Q: The target is a putative bacterial endonuclease: MEKYYVYLLVSLMDNSWYIGYTSNLDERIIQHNSGRTITTSKKMPWEILYYEVSFTKQDAIAREKYLKSGMGRRYLKNRLKNQLDF

The starting nanobody, numbered sequentially along the chain: EVQLVESGGGLVQAGDSLRLSCTASGRDFIILFSAWFRQAPGKEREFVSVIKWSDGSADYADSVRGRFSISADSAKNTVYLQMNSLKPEDTAVYYCAVLVEPLEGSPRPSGLRRHWGQGTQVTVSS

Structure prediction before any mutation:
């Protein structure tokens, strides 16, 4: 059964967020931190704060869209409040 | 488990140089990135510099570019920040941080999270 991850990264440089989805979380996080030049990304390195697993691509895509919205961002800030204080 | 100890801070005059060190200790870790941050009184912690350990590539905040240089010594698990042409505006507590590779058998998200040191004070008088 294929797993799809919807994930949240935070930049060590400016604390900005990046939300995406992937079928291979470890590889995608490494890609965010490796193959792009610092000048292209300007915000490397990235650390992971959160992820969810879906068993269909369509559910992952829908969830990613929600989490990128203003309501989704508020949801994540509340859910991760203890983690975000550090 | 990674523990970080910064050293090398102190009181200097404007125009002076200072070198900070940050040594990582613990067992079963590989450092991917090291970074320096600073926090002046009443201000938010800000990014200073970062280095990728695999190839030595580095980046800097615009406020320190050309004056500060970051380097890493993998044999000593130590990252350095060489600070030249210091200004009073550089006065802050300097913190190092590392991002380590996940260990086999550990939760992967926690392995790709930064670890912090306790900080070292740098004071630049005019």
């Amino acid at each position: 059964m294929e797993k799809y991850y919807v994930y949240l990264l935070v930049s060590l440089m400016d604390n900005s967020w990046y939300i995406g989805y992937t079928s291979n979380l470890d590889e995608r996080i490494i890609q965010h931190n490796s193959g792009r030049t610092i000048t292209t990304s300007k915000k490397m390195p990235w650390e992971i704060l959160y992820y969810e697993v879906s068993f269909t691509k369509q559910d992952a895509i829908a969830r990613e869209k929600y989490l990128k919205s203003g309501m989704g961002r508020r949801y994540l800030k509340n859910r991760l409040k203890n983690q975000l204080d550090f | 488990e990674v523990q970080l100890v910064e050293s090398g801070g102190g009181l200097v005059q404007a125009g002076d140089s200072l070198r900070l060190s940050c040594t990582a200790s613990g067992r079963d870790f590989i450092i991917l990135f090291s970074a320096w941050f600073r926090q002046a009184p009443g201000k938010e912690r800000e990014f200073v510099s970062v280095i990728k350990w695999s190839d030595g590539s580095a980046d800097y905040a615009d406020s320190v570019r050309g004056r500060f240089s970051i380097s890493a010594d993998s044999a000593k698990n130590t990252v350095y920040l060489q600070m030249n042409s210091l200004k009073p505006e550089d006065t802050a507590v300097y913190y190092c941080a590392v991002l380590v590779e996940p260990l086999e058998g550990s939760p992967r998200p926690s392995g790709l999270r930064r670890h912090w040191g306790q900080g070292t004070q740098v004071t630049v008088s005019s």

A: All structures and binding outcomes here are computed rather than measured.

Q: Suppose someone swaps S57T and R114I into the binder. Would that be an upgrade for predicted binding?

A: No, a large downgrade. S57 in CDR2 has no steady contact, but R114 in CDR3 lies against target L12 and holds E47 through a salt bridge and a backbone hydrogen bond. Isoleucine cannot supply that charge, a likely reason the candidate has no reliable predicted placement.

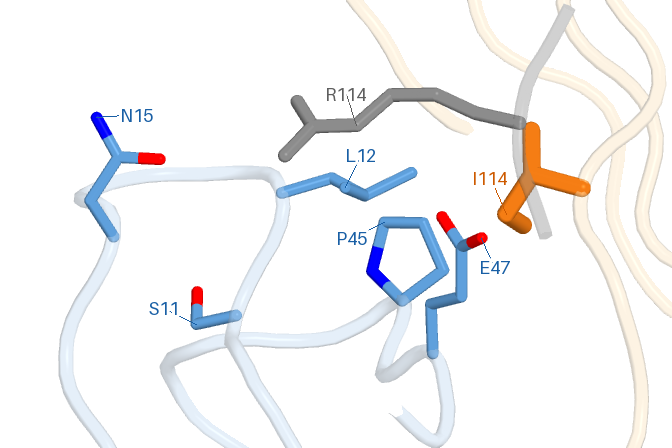
R114I near target L12 and E47, with the old side chain gray, the new one orange and target residues blue. Here and below, any dashes link polar atoms that lie close in one sampled model; the discussion ignores those that don't recur across predictions.

Q: Which direction does predicted binding move with L112H and R114N?

A: Sharply downward. Binder L112, also in CDR3, originally rests on I29 in a target helix. Asparagine at 114 is polar but short and uncharged, so it cannot replace the salt bridge to E47. The modelled complex is too uncertain to show what the histidine does.

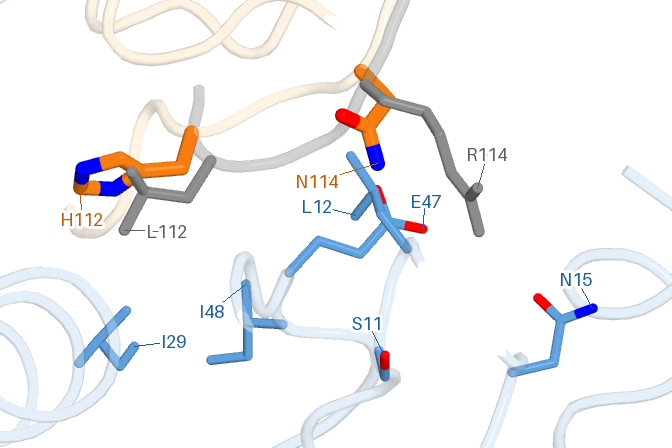
L112H and R114N laid onto the earlier design's pose, near target L12, I29, E47 and I48.

Q: Which direction does the computed affinity move with F33I and V50I?

A: Downward. Binder F33 in CDR1 covers target N33 and P45, and binder V50 in CDR2 also meets P45. Losing a flat ring while enlarging its neighbor may spoil the fit around that proline, but no dependable arrangement emerges to confirm it.

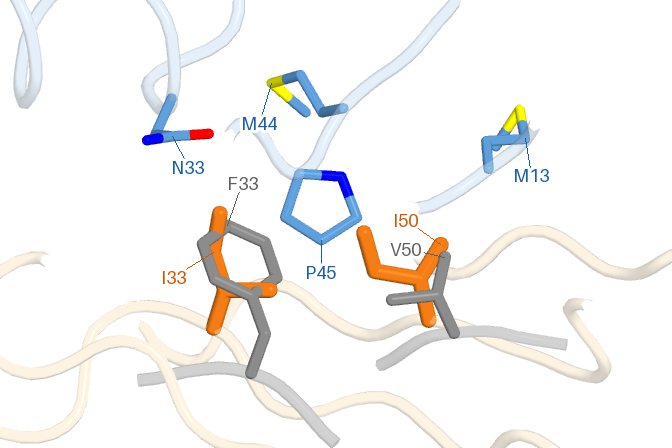
F33I and V50I near target M13, N33, M44 and P45.

Q: True or false: K52R, R108P and L112H together strengthen predicted binding.

A: True, it improves, and this becomes the best design so far. In CDR2, R52 grazes target N33 and S34 as lysine did, and now M44 too. In CDR3, P108 trades arginine's contact with target D26 for Y5, L25 and a backbone hydrogen bond to Y51. H112 keeps I29, adds I30 and bonds backbone to backbone with I48. Binder P102 and P109 gain target D26 and I48, respectively. The loop seems better seated, though the mutations share the credit.

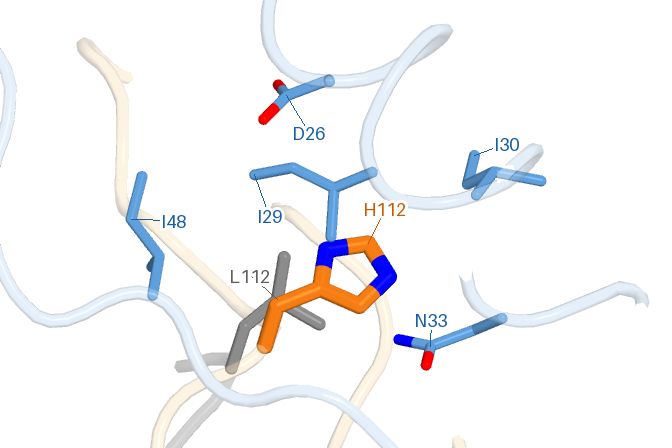
L112H among target D26, I29, I30, N33 and I48.

Q: Classify the candidate with P108R and H112L as affinity-enhancing, affinity-reducing or neutral in the predictions.

A: Affinity-reducing. These reversions leave only K52R, which therefore cannot deliver the whole gain alone. R108 merely brushes target D26, giving up Y5, L25 and Y51. L112 keeps I29 and the I48 bond but loses I30. Binder L99, P102 and P109 also shed contacts, suggesting a wider loosening of CDR3.

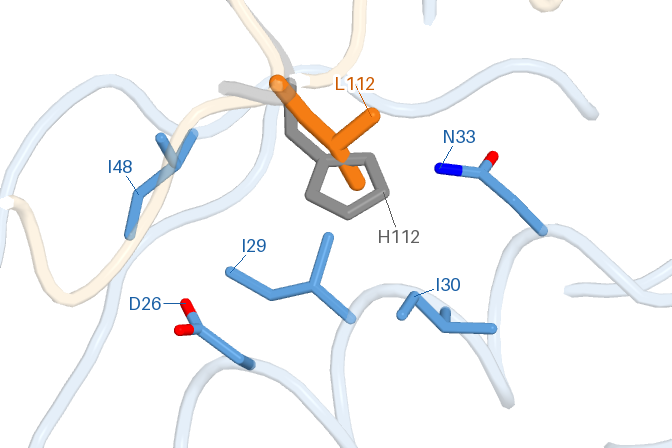
H112L near target D26, I29, I30 and I48.

Q: Suppose the best design so far takes H112L and R114L. Is that a predicted upgrade?

A: No, a steep downgrade, with no trustworthy binding geometry. The mutations remove the histidine spanning target I29 and I30 and the arginine paired with E47. Leucine might suit the hydrophobic L12 nearby, but offers the glutamate no counter-charge.

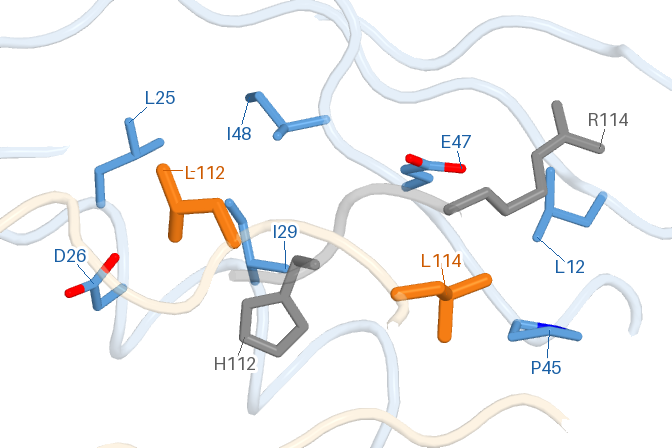
H112L and R114L near target L12, I29, E47 and I48.

Q: Which way is binding expected to move with P102R and P108R?

A: Downward. In CDR3, R102 loses proline's contact with target D26. R108 forms a salt bridge with D26 but abandons Y5, L25 and Y51. Binder P109 shifts from I48 to D26, I29 and I30, while L99 leaves target L12 and P45. The new charge pair apparently cannot make up for losing the shape the rigid prolines support.

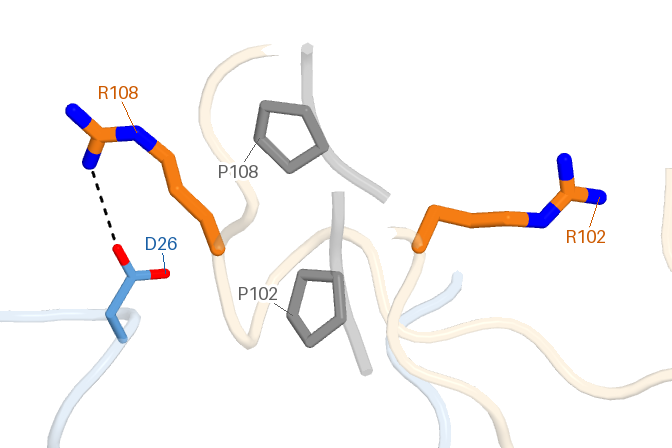
P102R and P108R near target D26, with the old binder laid onto the new pose.

Q: Where does modelled affinity go with E101Q, P108R and H112L?

A: Downward. Q101 in CDR3 gains contact with target I30, where glutamate had nothing steady. However, R108 holds nothing consistently, L112 retains only I29, and binder P102 and P109 lose their footing. The reversions at 108 and 112, already unfavorable as a pair, plausibly account for the decline.

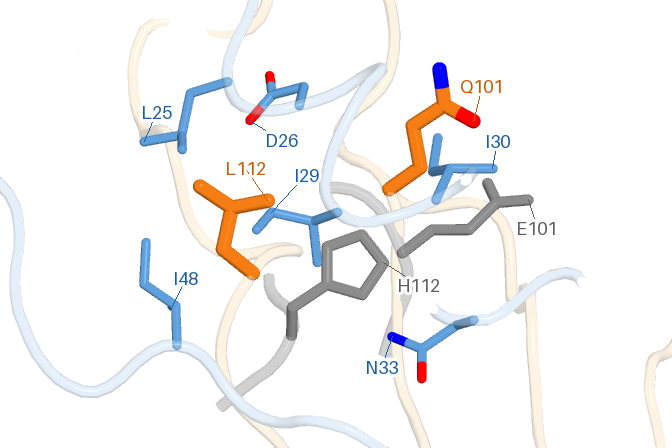
E101Q and H112L near target D26, I29, I30 and I48.

Q: True or false: P108A and G111R strengthen computed binding.

A: False; it gets weaker. A108 only skims target D26, without proline's contacts to Y5, L25 and Y51. Binder G111 grazed I48, whereas R111 forms a salt bridge with D26. Meanwhile binder R113 loses its hydrogen bond to the I48 backbone, and L99 and P102 lose contacts. Proline and glycine both have unusual backbone preferences, so replacing them may reshape CDR3.

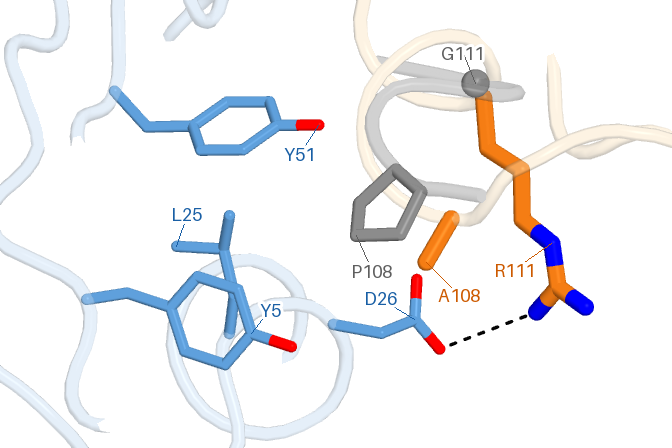
P108A and G111R near target Y5, L25, D26 and Y51.

Q: Is the candidate with G111S and H112L predicted to be affinity-enhancing, affinity-reducing or neutral?

A: Strongly affinity-reducing. S111 brushes target D26 instead of I48, and L112 keeps just I29. Both binder 112 and R113 lose their hydrogen bonds to the I48 backbone. Even a small side chain at 111, combined with this leucine, may pull the loop off that target strand.

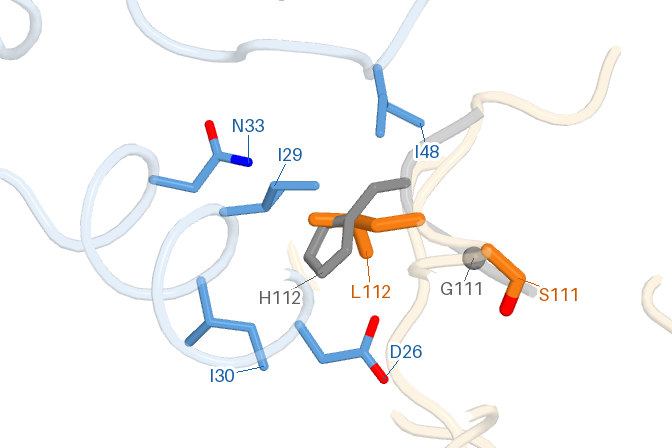
G111S and H112L near target D26, I29, I30 and I48.

Q: Would swapping in P108S and R114E be an upgrade for modelled binding?

A: No, a major downgrade, and the binder's position becomes uncertain. Serine lacks the ring that met target Y5 and L25. Glutamate at 114 would put a negative charge beside target E47, probably turning attraction into repulsion.

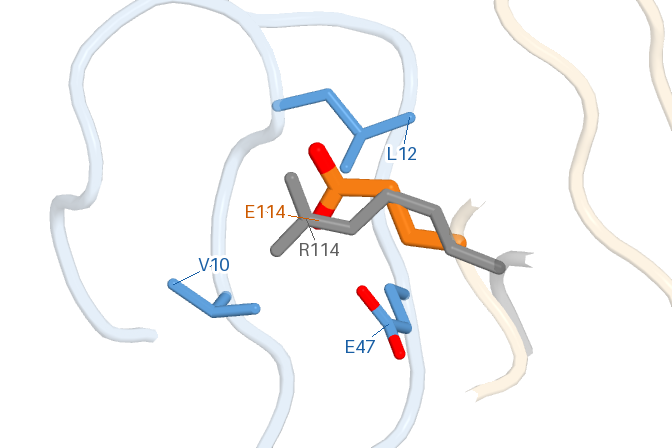
R114E near target V10, L12 and E47.

Q: Which direction does predicted binding take with D59R and P109L?

A: Upward, and both carry forward in the best design so far. In CDR2, R59 keeps aspartate's contact with target M13 and adds hydrogen bonds to the backbone of S41, K42 and M44. Arginine is a long hydrogen-bond donor, well suited to a loop's exposed carbonyls. L109 retains target I48 and Y51, adding hydrophobic contact with L25 and a backbone hydrogen bond to D26. Either mutation could drive the gain.

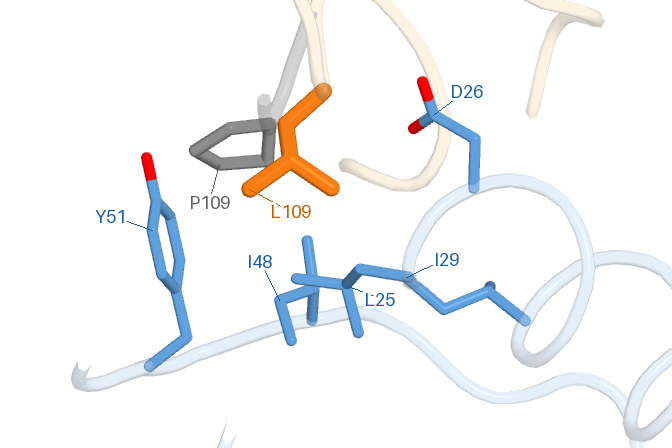
P109L among target L25, D26, I29, I48 and Y51.

Q: Which direction does the expected affinity move with F33N and R114I?

A: Far downward, leaving no credible docked arrangement. Asparagine removes the aromatic surface against target N33 and P45, and isoleucine removes the salt bridge to E47. Stripping two separate footholds probably explains the size of the drop.

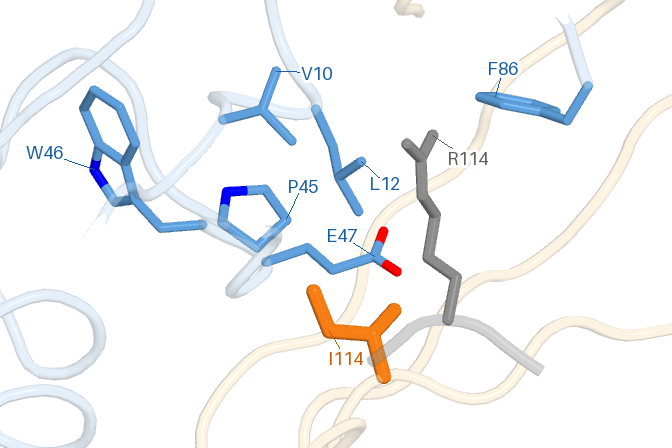
R114I near target L12, P45, W46 and E47.

Q: True or false: E101Q, E104G and S110R improve predicted binding.

A: False; it weakens. None of these CDR3 positions has a steady target contact beforehand, and afterward only Q101 lightly touches I30. The contacts do not explain the decline.

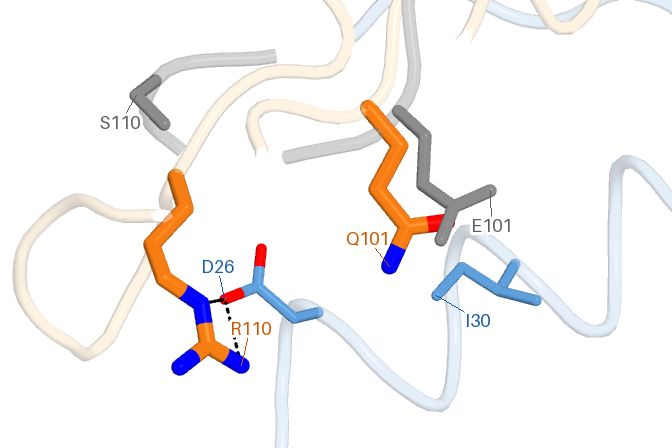
E101Q and S110R near target D26 and I30.

Q: How do the predictions classify L32E with E101Q: affinity-enhancing, affinity-reducing or neutral?

A: Affinity-enhancing, so both join the best design so far. Neither original residue holds the target steadily. Now E32 in CDR1 grazes target N33, and Q101 grazes I30. Such faint contacts hardly explain the gain, and since E101Q also appears in weaker candidates, it cannot be credited on its own.

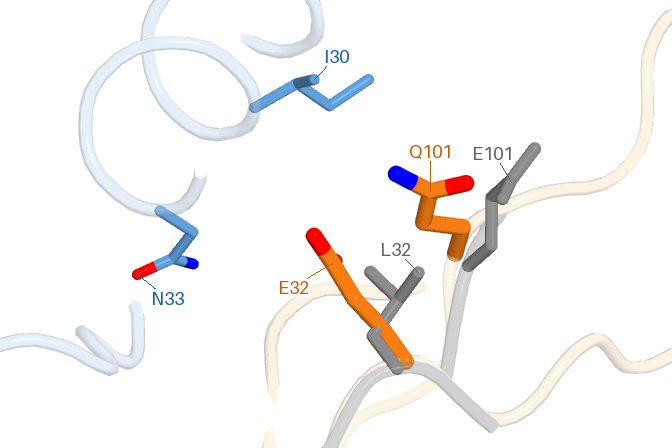
L32E and E101Q near target I30 and N33.

Q: Suppose S110R and G111D go in. Is that an upgrade for computed binding?

A: No, a downgrade. Neither binder position has a steady target contact before or after. However, binder H112 loses target I30, which P102 picks up. That suggests an indirect shift in CDR3, perhaps from losing glycine's flexibility.

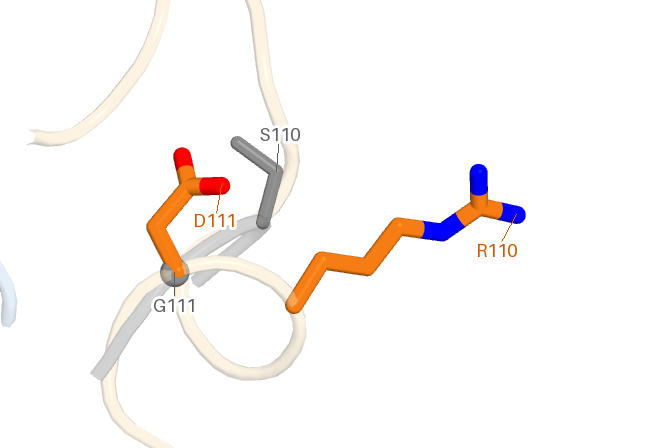
S110R and G111D, with no target residue close enough to be drawn.

Q: Which way does predicted binding move with R59D and H112L?

A: Steeply downward. D59 barely reaches target M13 and cannot donate arginine's hydrogen bonds to the S41, K42 and M44 backbone. L112 keeps I29 and the I48 bond, but loses I30 and a hydrogen bond that H112 by now makes to D26. Binder R52 also loses its bond to the target's S34 backbone, so both CDR2 and CDR3 give up polar contacts.

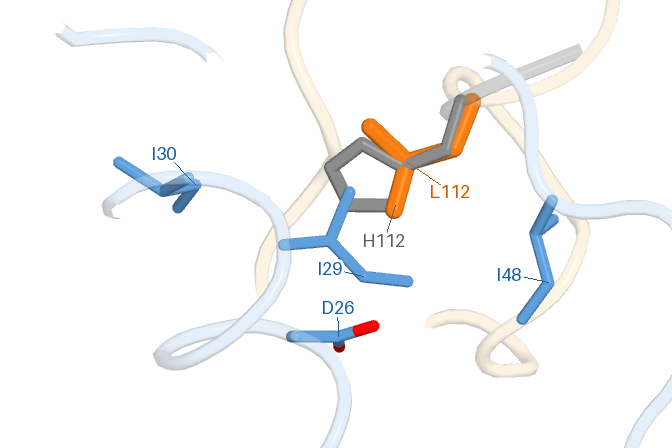
H112L near target D26, I29, I30 and I48.

Q: Which design comes out best overall?

A: The one carrying L32E, K52R, D59R, E101Q, R108P, P109L and L112H. It is predicted to bind far better than the start, with moderate confidence in its interface.

Its sequence is: EVQLVESGGGLVQAGDSLRLSCTASGRDFIIEFSAWFRQAPGKEREFVSVIRWSDGSARYADSVRGRFSISADSAKNTVYLQMNSLKPEDTAVYYCAVLVQPLEGSPPLSGHRRHWGQGTQVTVSS

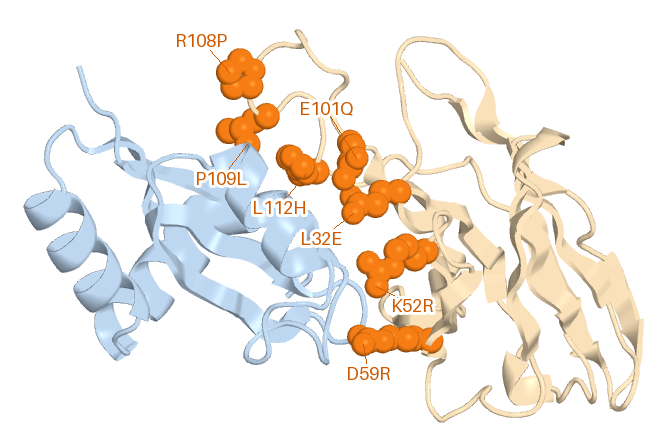
The final complex, with the target pale blue, the binder pale orange and side chains that differ from the start as orange spheres.

Q: What does this target want from a binder?

A: The predictions favor a positive arginine at binder 114, against target L12 and E47, with R113 bonding to the I48 backbone. They favor histidine over leucine at 112, where it can both lie against I29 and I30 and hydrogen-bond to D26. In CDR2, arginines at 52 and 59 supply donors for the target backbone at N33 and S34 and at S41, K42 and M44.

Hydrophobic side chains carry the rest: binder F33, V50 and L99 around target P45, framework F37 and F47 at the L12–M13 loop, P102 on D26 and L109 on Y51. P108 and G111 seem worth keeping for loop shape, although neither has a steady contact in the final model.

The predictions argue against neutral or acidic replacements for R114, aspartate at 59, losing the ring at 33, and reshaping CDR3 for a salt bridge to D26. Every candidate changes several positions, so these preferences remain inferences from combinations.